Client: What chemical problem does this site on a bacterial acyl dehydratase pose for a minibinder?

The target sequence is: MSTRPAPVVRTITQAQIDAYAEASGDHNPIHVDPAFAAATPFAGTIAHGMLVLALIGEMMFRAFGERWLASGKLKVRFKAPTRPGDTVTASAELLKRDGGVTEYAVQCANAASEVVIDGRATVTDA

The starting binder is: QNEEAAALGIPGAEVELIMAELPKYRKRARRKYRRAKRGEPDSDAEDDKKLPPRARARIHRQIGLLVLLGVDDDDDE

Co-folded model of the target and the binder:
Amino acid sequence: MSTRPAPVVRTITQAQIDAYAEASGDHNPIHVDPAFAAATPFAGTIAHGMLVLALIGEMMFRAFGERWLASGKLKVRFKAPTRPGDTVTASAELLKRDGGVTEYAVQCANAASEVVIDGRATVTDA
Amino acid sequence: QNEEAAALGIPGAEVELIMAELPKYRKRARRKYRRAKRGEPDSDAEDDKKLPPRARARIHRQIGLLVLLGVDDDDDE
Repeated sequence: MSTRPAPVVRTITQAQIDAYAEASGDHNPIHVDPAFAAATPFAGTIAHGMLVLALIGEMMFRAFGERWLASGKLKVRFKAPTRPGDTVTASAELLKRDGGVTEYAVQCANAASEVVIDGRATVTDA
Repeated sequence: QNEEAAALGIPGAEVELIMAELPKYRKRARRKYRRAKRGEPDSDAEDDKKLPPRARARIHRQIGLLVLLGVDDDDDE
């Protein structure tokens, strides 16, 4: 019997995006300048990719704790932008368990069911 | 290029992370996060430019986690 990580749901806010920009040093105006961002094809600010990706890390850590920190691997693709106010759900589905390695299909999806990140995560036995 | 697309969070970027490498960068990520909350300069900025793109991605993912969790800057984890 495999443990499926519980989904993690967070609303991404402009305040979080601004805090990430300050901490990371990535002040690209597409993230932090509403007037600039409004004039782009995105029609508004978008979240940094690594901020949104952190939801998958949170989900896996909640499920596996130290096993995730010691053995976790993640490979993902970005599929769509995330906007302030978007509620994003990170989720995982078991793909296989083989030789002490458990592999999940992981994704982040928004409230419109658009996939914003998808990929694979693995953990190994302790 | 791929690093820029991943930073923007737009289609076409791939990111690979190995969690066992995070402790190496965890203190740096927390330090950057705490300085930003206090309005202080990022004293690691120049050294960060010397890092391989994968190392910067690890630091940036950890910062993302700290932001989402809303970690108190007095927390000594």

Consultant: It combines a strand edge, offering backbone hydrogen bonds beside lysine and arginine side chains, with a largely nonpolar helical surface. The binder's strand pairs with target L74, V76 and F78, while its fourth helix lies across target Y20, M50, L51 and A54. All structures and binding outcomes here are computed predictions, not measurements.

Client: Each variant makes replacements in the incumbent, the best binder so far. Does L8Y+I63F gain or lose affinity?

Consultant: It loses predicted affinity. Binder L8, in the first helix, only grazes the target around H31, while I63, in the fourth, rests against target Y20, A23 and S24. The variant has no reliable modelled placement, so crowding by the rings is only a guess.

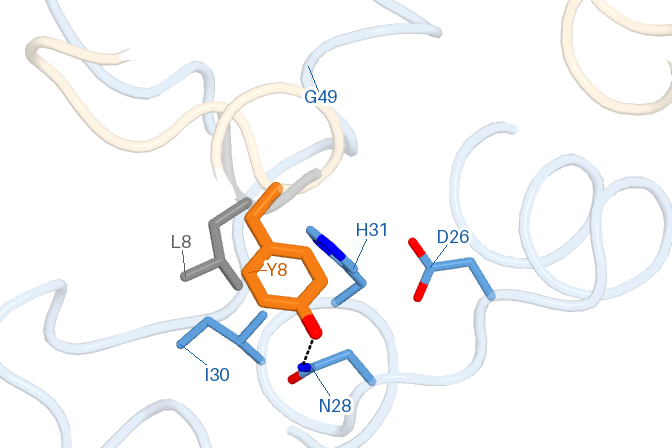
L8Y is shown near target N28, I30 and H31, with the old side chain gray, the new one orange and target residues blue. In every panel, a dashed line is a polar contact in that particular model; only those that persist from model to model count as bonds in the text.

Client: Is K32Y+V67K a stronger binder, a weaker one, or unchanged?

Consultant: Weaker, by prediction. Binder K32, in the second helix, skims target A23, while V67, in the fourth, nestles among target Q16, A19, Y20 and L51. Burying a charge there is plausibly costly, but again no dependable pose emerges.

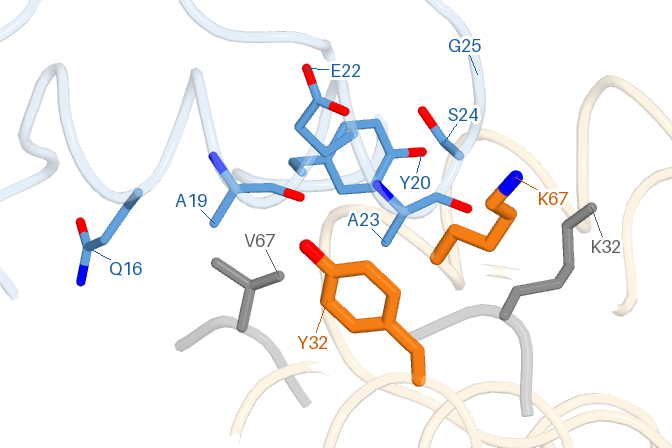
V67K and K32Y are laid onto the earlier design's pose near target Q16, A19, Y20 and A23.

Client: Does E14V+Y33F enhance binding?

Consultant: No, predicted binding is essentially unaltered. On the binder's strand, valine keeps the glutamate's contact with target R77 and adds K75. Binder position 33 hardly reaches target A23 with either ring.

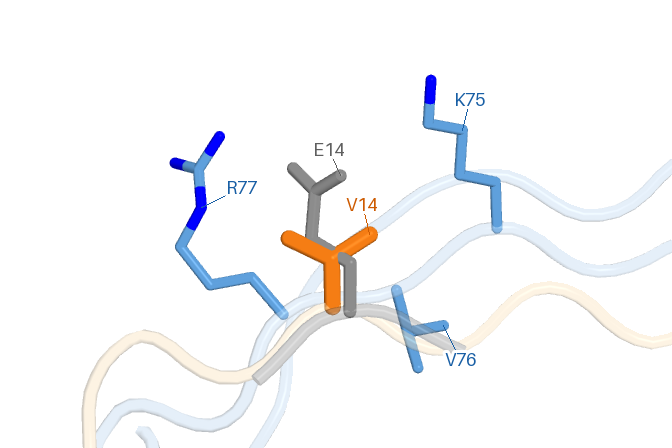
E14V is shown beside target K75, V76 and R77.

Client: True or false: G9E+E16Q favors binding.

Consultant: False; it is predicted to disfavor binding. Binder E9, in the loop before the strand, now meets target H31, and binder Q16 meets target K75. However, binder A7 loses its backbone hydrogen bond to target G49, and binder A6 and I10 lose contacts too. The loop may need glycine's flexibility, though neither replacement is isolated.

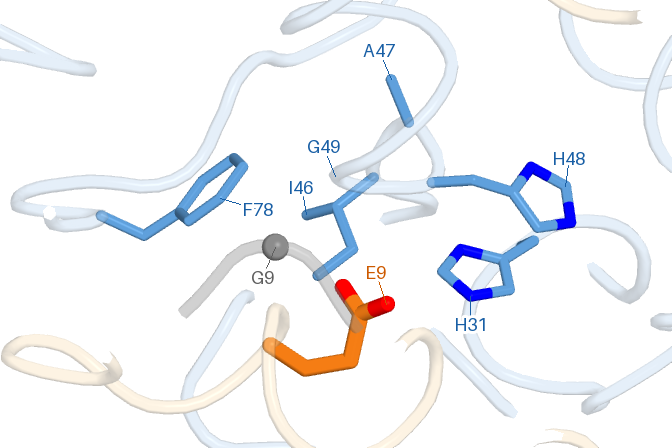
G9E is shown near target H31, G49 and F78.

Client: Is affinity gained or lost with L17F+I63L?

Consultant: Lost, in the prediction. Binder L17 lies against target L74 and pairs with its backbone, while binder I63 fits against target Y20, A23 and S24. Both replacements stay hydrophobic, suggesting that shape matters, but the new pose is too uncertain to interpret.

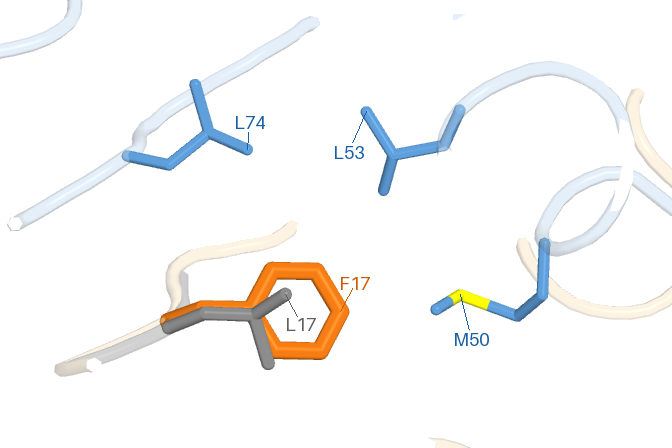
L17F is shown with target M50, L53 and L74.

Client: Sort D44E+D74E: stronger, weaker or no change?

Consultant: No predicted change. Neither binder position, in the third helix and the tail respectively, holds a lasting target contact before or after, and both keep their charge.

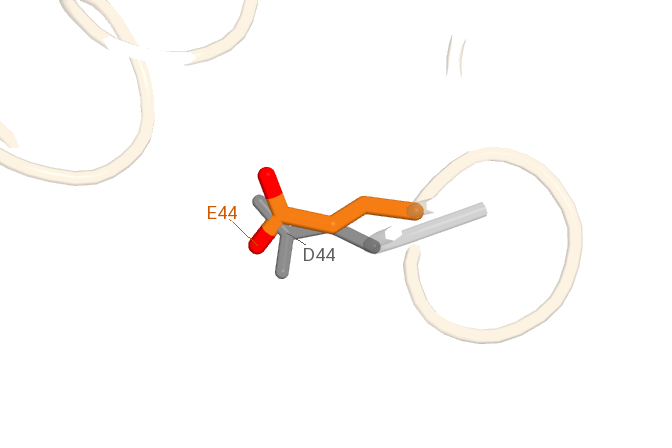
D44E is shown with no target residue close enough to draw.

Client: Is binding enhanced by A6G+A57I?

Consultant: No, modelled binding stays about level. Glycine loosens the first helix's contact with target F78, while isoleucine extends from the fourth helix to target M50. The effects may cancel, or both may be minor.

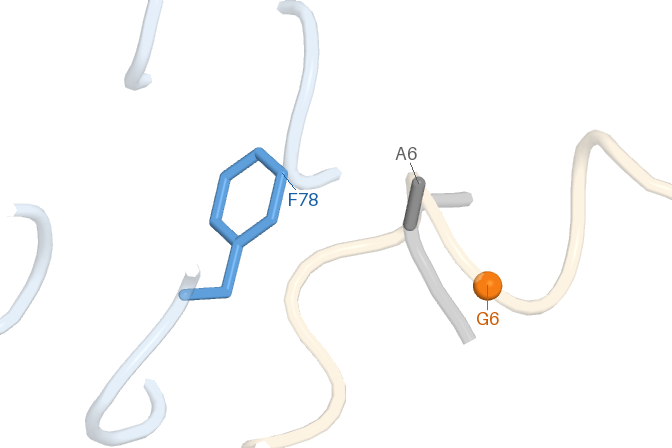
A6G is shown beside target F78.

Client: True or false: I18D+R61S favors binding.

Consultant: True, by a large predicted margin, and it becomes the incumbent. On the strand, aspartate turns a packing contact with target K73 into a salt bridge, and binder E16 gains another with target K75. In the fourth helix, serine largely gives up arginine's contact with target M50. Acids suit this basic edge, but removing a charge from a nonpolar surface could matter as much or more; the credit cannot be assigned.

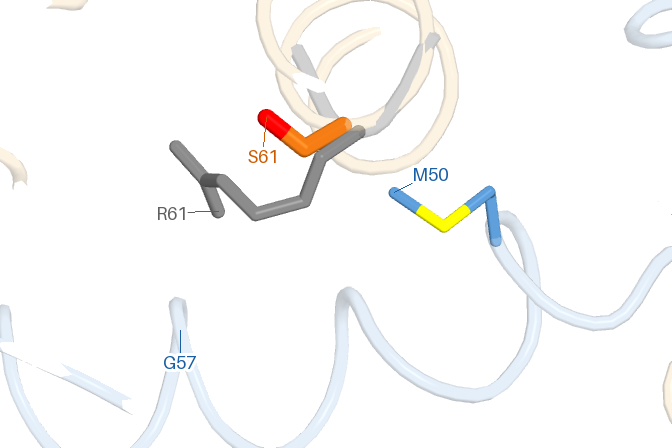
R61S is shown near target M50 and G57.

Client: Does E16G+I63V gain or lose affinity against that incumbent?

Consultant: It loses computed affinity. Glycine forfeits the salt bridge to target K75, and the shorter valine keeps target Y20 and A23 but misses S24. Either loss, or a floppier strand, could outweigh a new bridge from binder E14 to target R77.

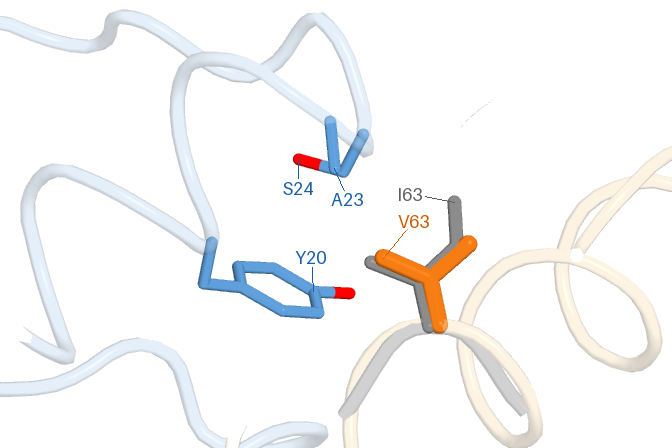
I63V is shown with target Y20, A23 and S24.

Client: Where does A6M+A7I fall: stronger, weaker or unchanged?

Consultant: Weaker, as modelled. In the first helix, methionine makes less contact with target F78 than alanine does. Isoleucine keeps the backbone bond to target G49 and reaches D26, but binder I10 leaves target F42. The added bulk may shift this segment unfavorably.

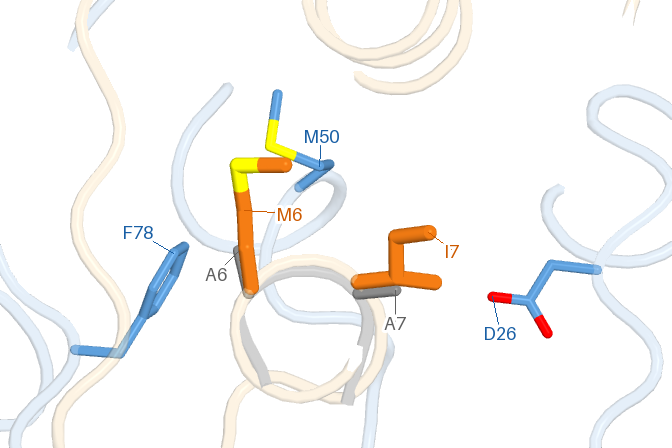
A7I and A6M are shown near target D26, M50 and F78.

Client: Does P11I+S61F enhance binding?

Consultant: Yes, predicted binding is enhanced, and both replacements join D18 in the incumbent. In the loop, isoleucine keeps proline's contacts with target K79 and A80 and adds F42 and P81. Where serine only brushes the surface, phenylalanine reaches target L53, G57 and L74. Both plausibly bury more nonpolar surface, though their shares are unknown.

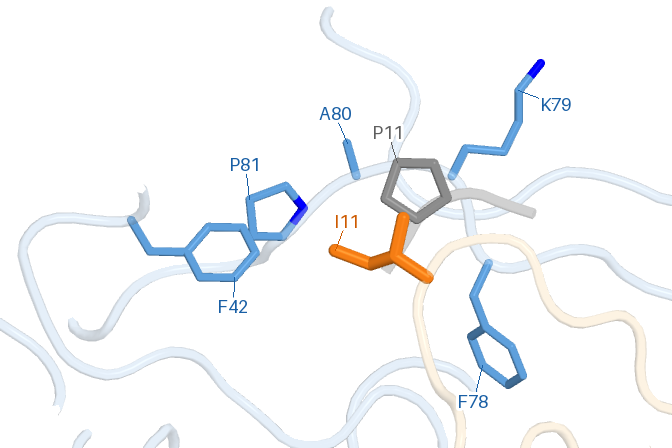
P11I is shown among target F42, K79, A80 and P81.

Client: True or false: G64P+L69K favors binding.

Consultant: False; it is predicted to disfavor binding strongly. Proline presses against target Y20, M50, L51 and A54, which glycine merely skirts, while binder V67 loses target Y20 and L51. Lysine drops leucine's contact with target E58. Proline lacks a backbone NH and may distort the fourth helix or wedge it away, but the lysine could also be responsible.

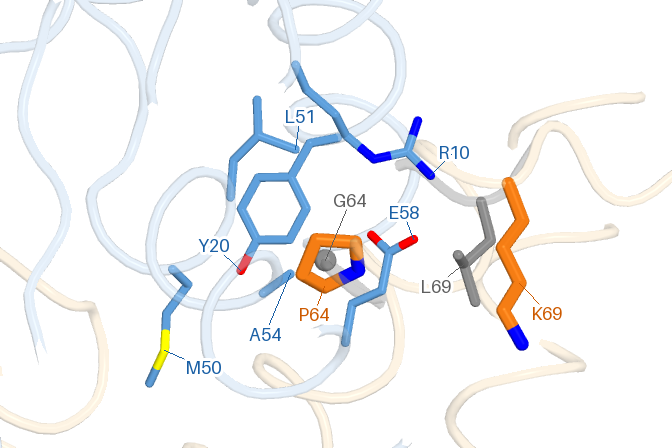
G64P and L69K are shown with target Y20, M50, L51, A54 and E58.

Client: Does affinity rise or fall with E14Q+V67Y?

Consultant: Predicted affinity falls. Neutral glutamine loses the salt bridge that the incumbent's E14 makes with target R77. Tyrosine hydrogen-bonds to the backbone of target A19 but gives up valine's contacts with target Q16 and L51. The ring may be too large there, though the lost charge could contribute.

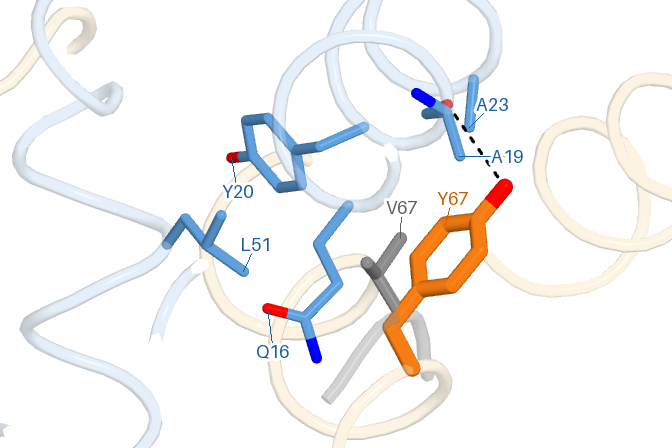
V67Y is shown among target Q16, A19, Y20, A23 and L51.

Client: Classify L17K+L69K: stronger, weaker or unchanged?

Consultant: Much weaker, by prediction. Binder K17 preserves the backbone pairing with target L74 but brings a charge beside target M50, and binder F61 loses contact with target L74. Binder K69 again leaves target E58. L69K appears in both large setbacks, which makes it suspect without isolating it.

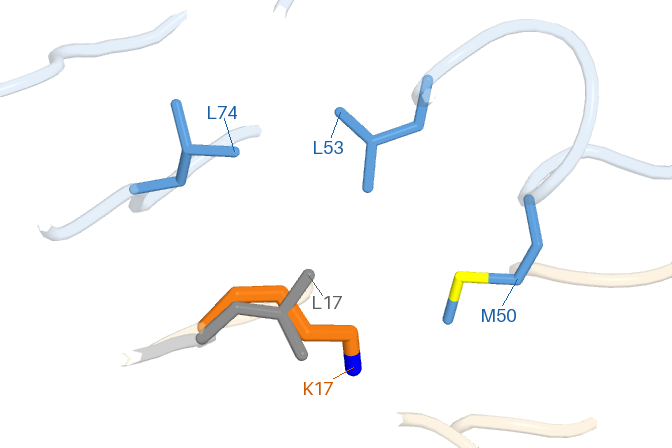
L17K is shown near target M50, L53 and L74.

Client: Is binding enhanced by D18S+D42L?

Consultant: No, it is expected to stay essentially unaltered. Binder loop position 42 remains at the fringe, near target A23. Serine removes the salt bridge to target K73 at no evident cost, suggesting that this bridge is not the main source of the gain from I18D+R61S.

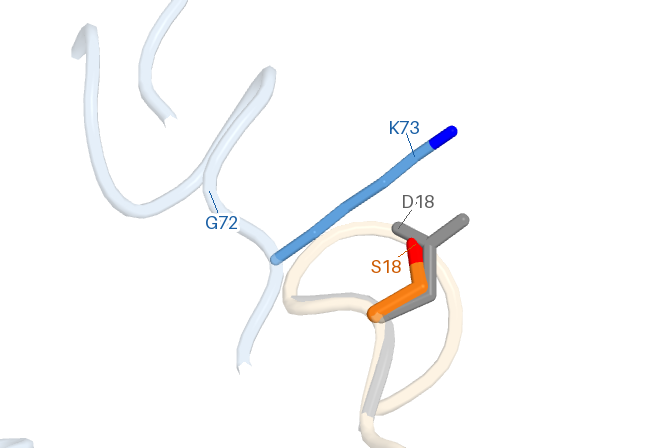
D18S is shown beside target G72 and K73.

Client: True or false: L17M+L68N favors binding.

Consultant: False; the prediction is weaker binding. Methionine keeps the strand pairing but moves its side-chain contact from target L74 to M50. In the fourth helix, L68 covers target R10, L51, A54 and L55; asparagine retains only the L55 packing and hydrogen-bonds to the L51 backbone. A polar group probably suits this patch poorly, although methionine may share the blame.

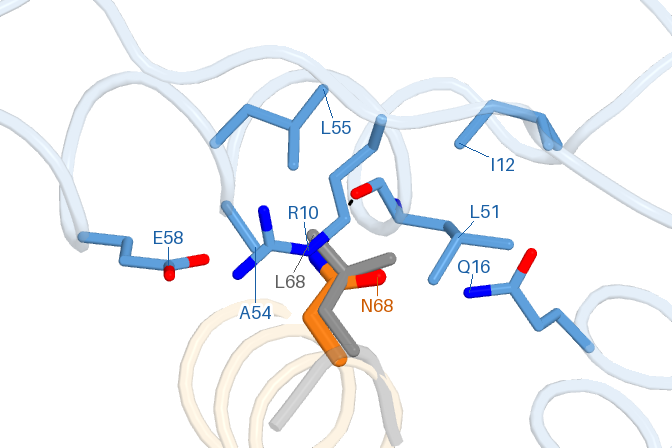
L68N is shown among target R10, L51, A54 and L55.

Client: Does K32D+L68F gain or lose affinity?

Consultant: Neither, as computed. Phenylalanine covers leucine's patch and adds target I12 and Q16, but loses the hydrogen bond to target R10. Aspartate largely withdraws from target A23 and S24, which the incumbent's K32 contacts. These changes may offset each other.

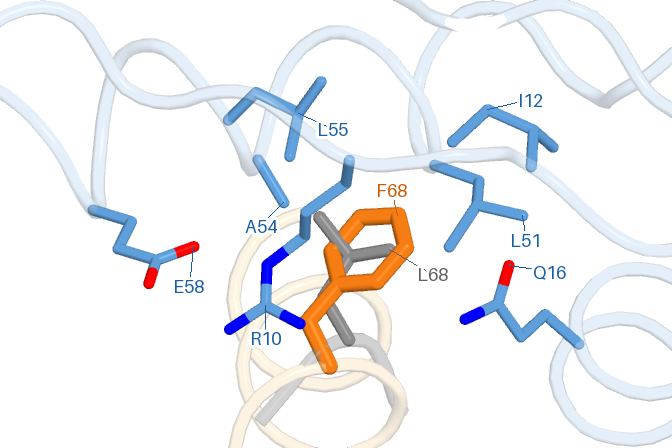
L68F is shown with target R10, I12, Q16, L51 and L55.

Client: Is L8P+L68I stronger, weaker or unchanged?

Consultant: Unchanged, in the prediction. Isoleucine preserves leucine's packing partners and its backbone's bond to target R10, consistent with a patch that accepts several hydrophobic shapes. Proline in the first helix makes firmer contact with target M50, without evident benefit.

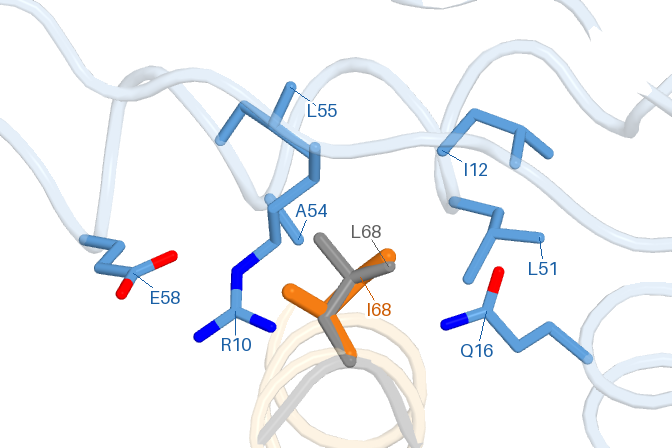
L68I is shown among target R10, L51, A54 and L55.

Client: Which design is best overall?

Consultant: The one carrying P11I+I18D+R61F relative to the start. It is predicted to bind far better than the starting design, with a confidently modelled interface.

Its sequence is: QNEEAAALGIIGAEVELDMAELPKYRKRARRKYRRAKRGEPDSDAEDDKKLPPRARARIHFQIGLLVLLGVDDDDDE

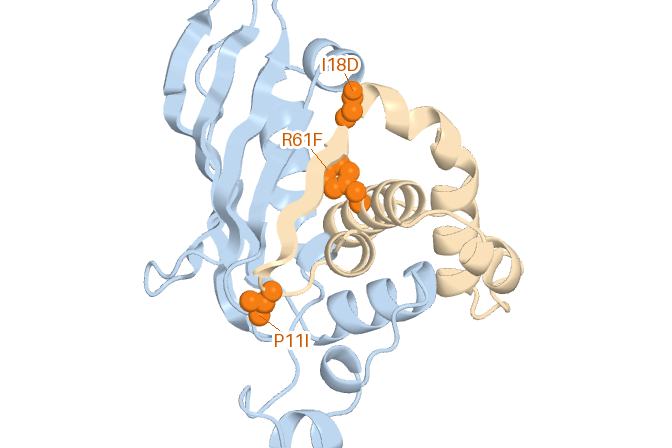
The whole final complex shows the target in pale blue and the binder in pale orange, with side chains that differ from the start as orange spheres.

Client: What does this target want from a binder?

Consultant: The predictions favor backbone pairing from binder positions 12 to 19 along target G72, L74, V76 and F78, with nonpolar V15, L17 and M19 against the target and I11 reaching target F42 and P81. Binder E14, E16 and D18 complement target R77, K75 and K73, though the bridge from D18 appears dispensable.

On the binder's fourth helix, they favor phenylalanine at 61, isoleucine at 63, glycine at 64, compact valine at 67, a sizable hydrophobic residue at 68 and leucine at 69. Because the replacements come in pairs, the warnings are inferences: avoid lysine at 17, 67 or 69, proline at 64, tyrosine at 67, asparagine at 68, reshaping 17 or 63, removing the acid at 16, and enlarging 6 and 7 together.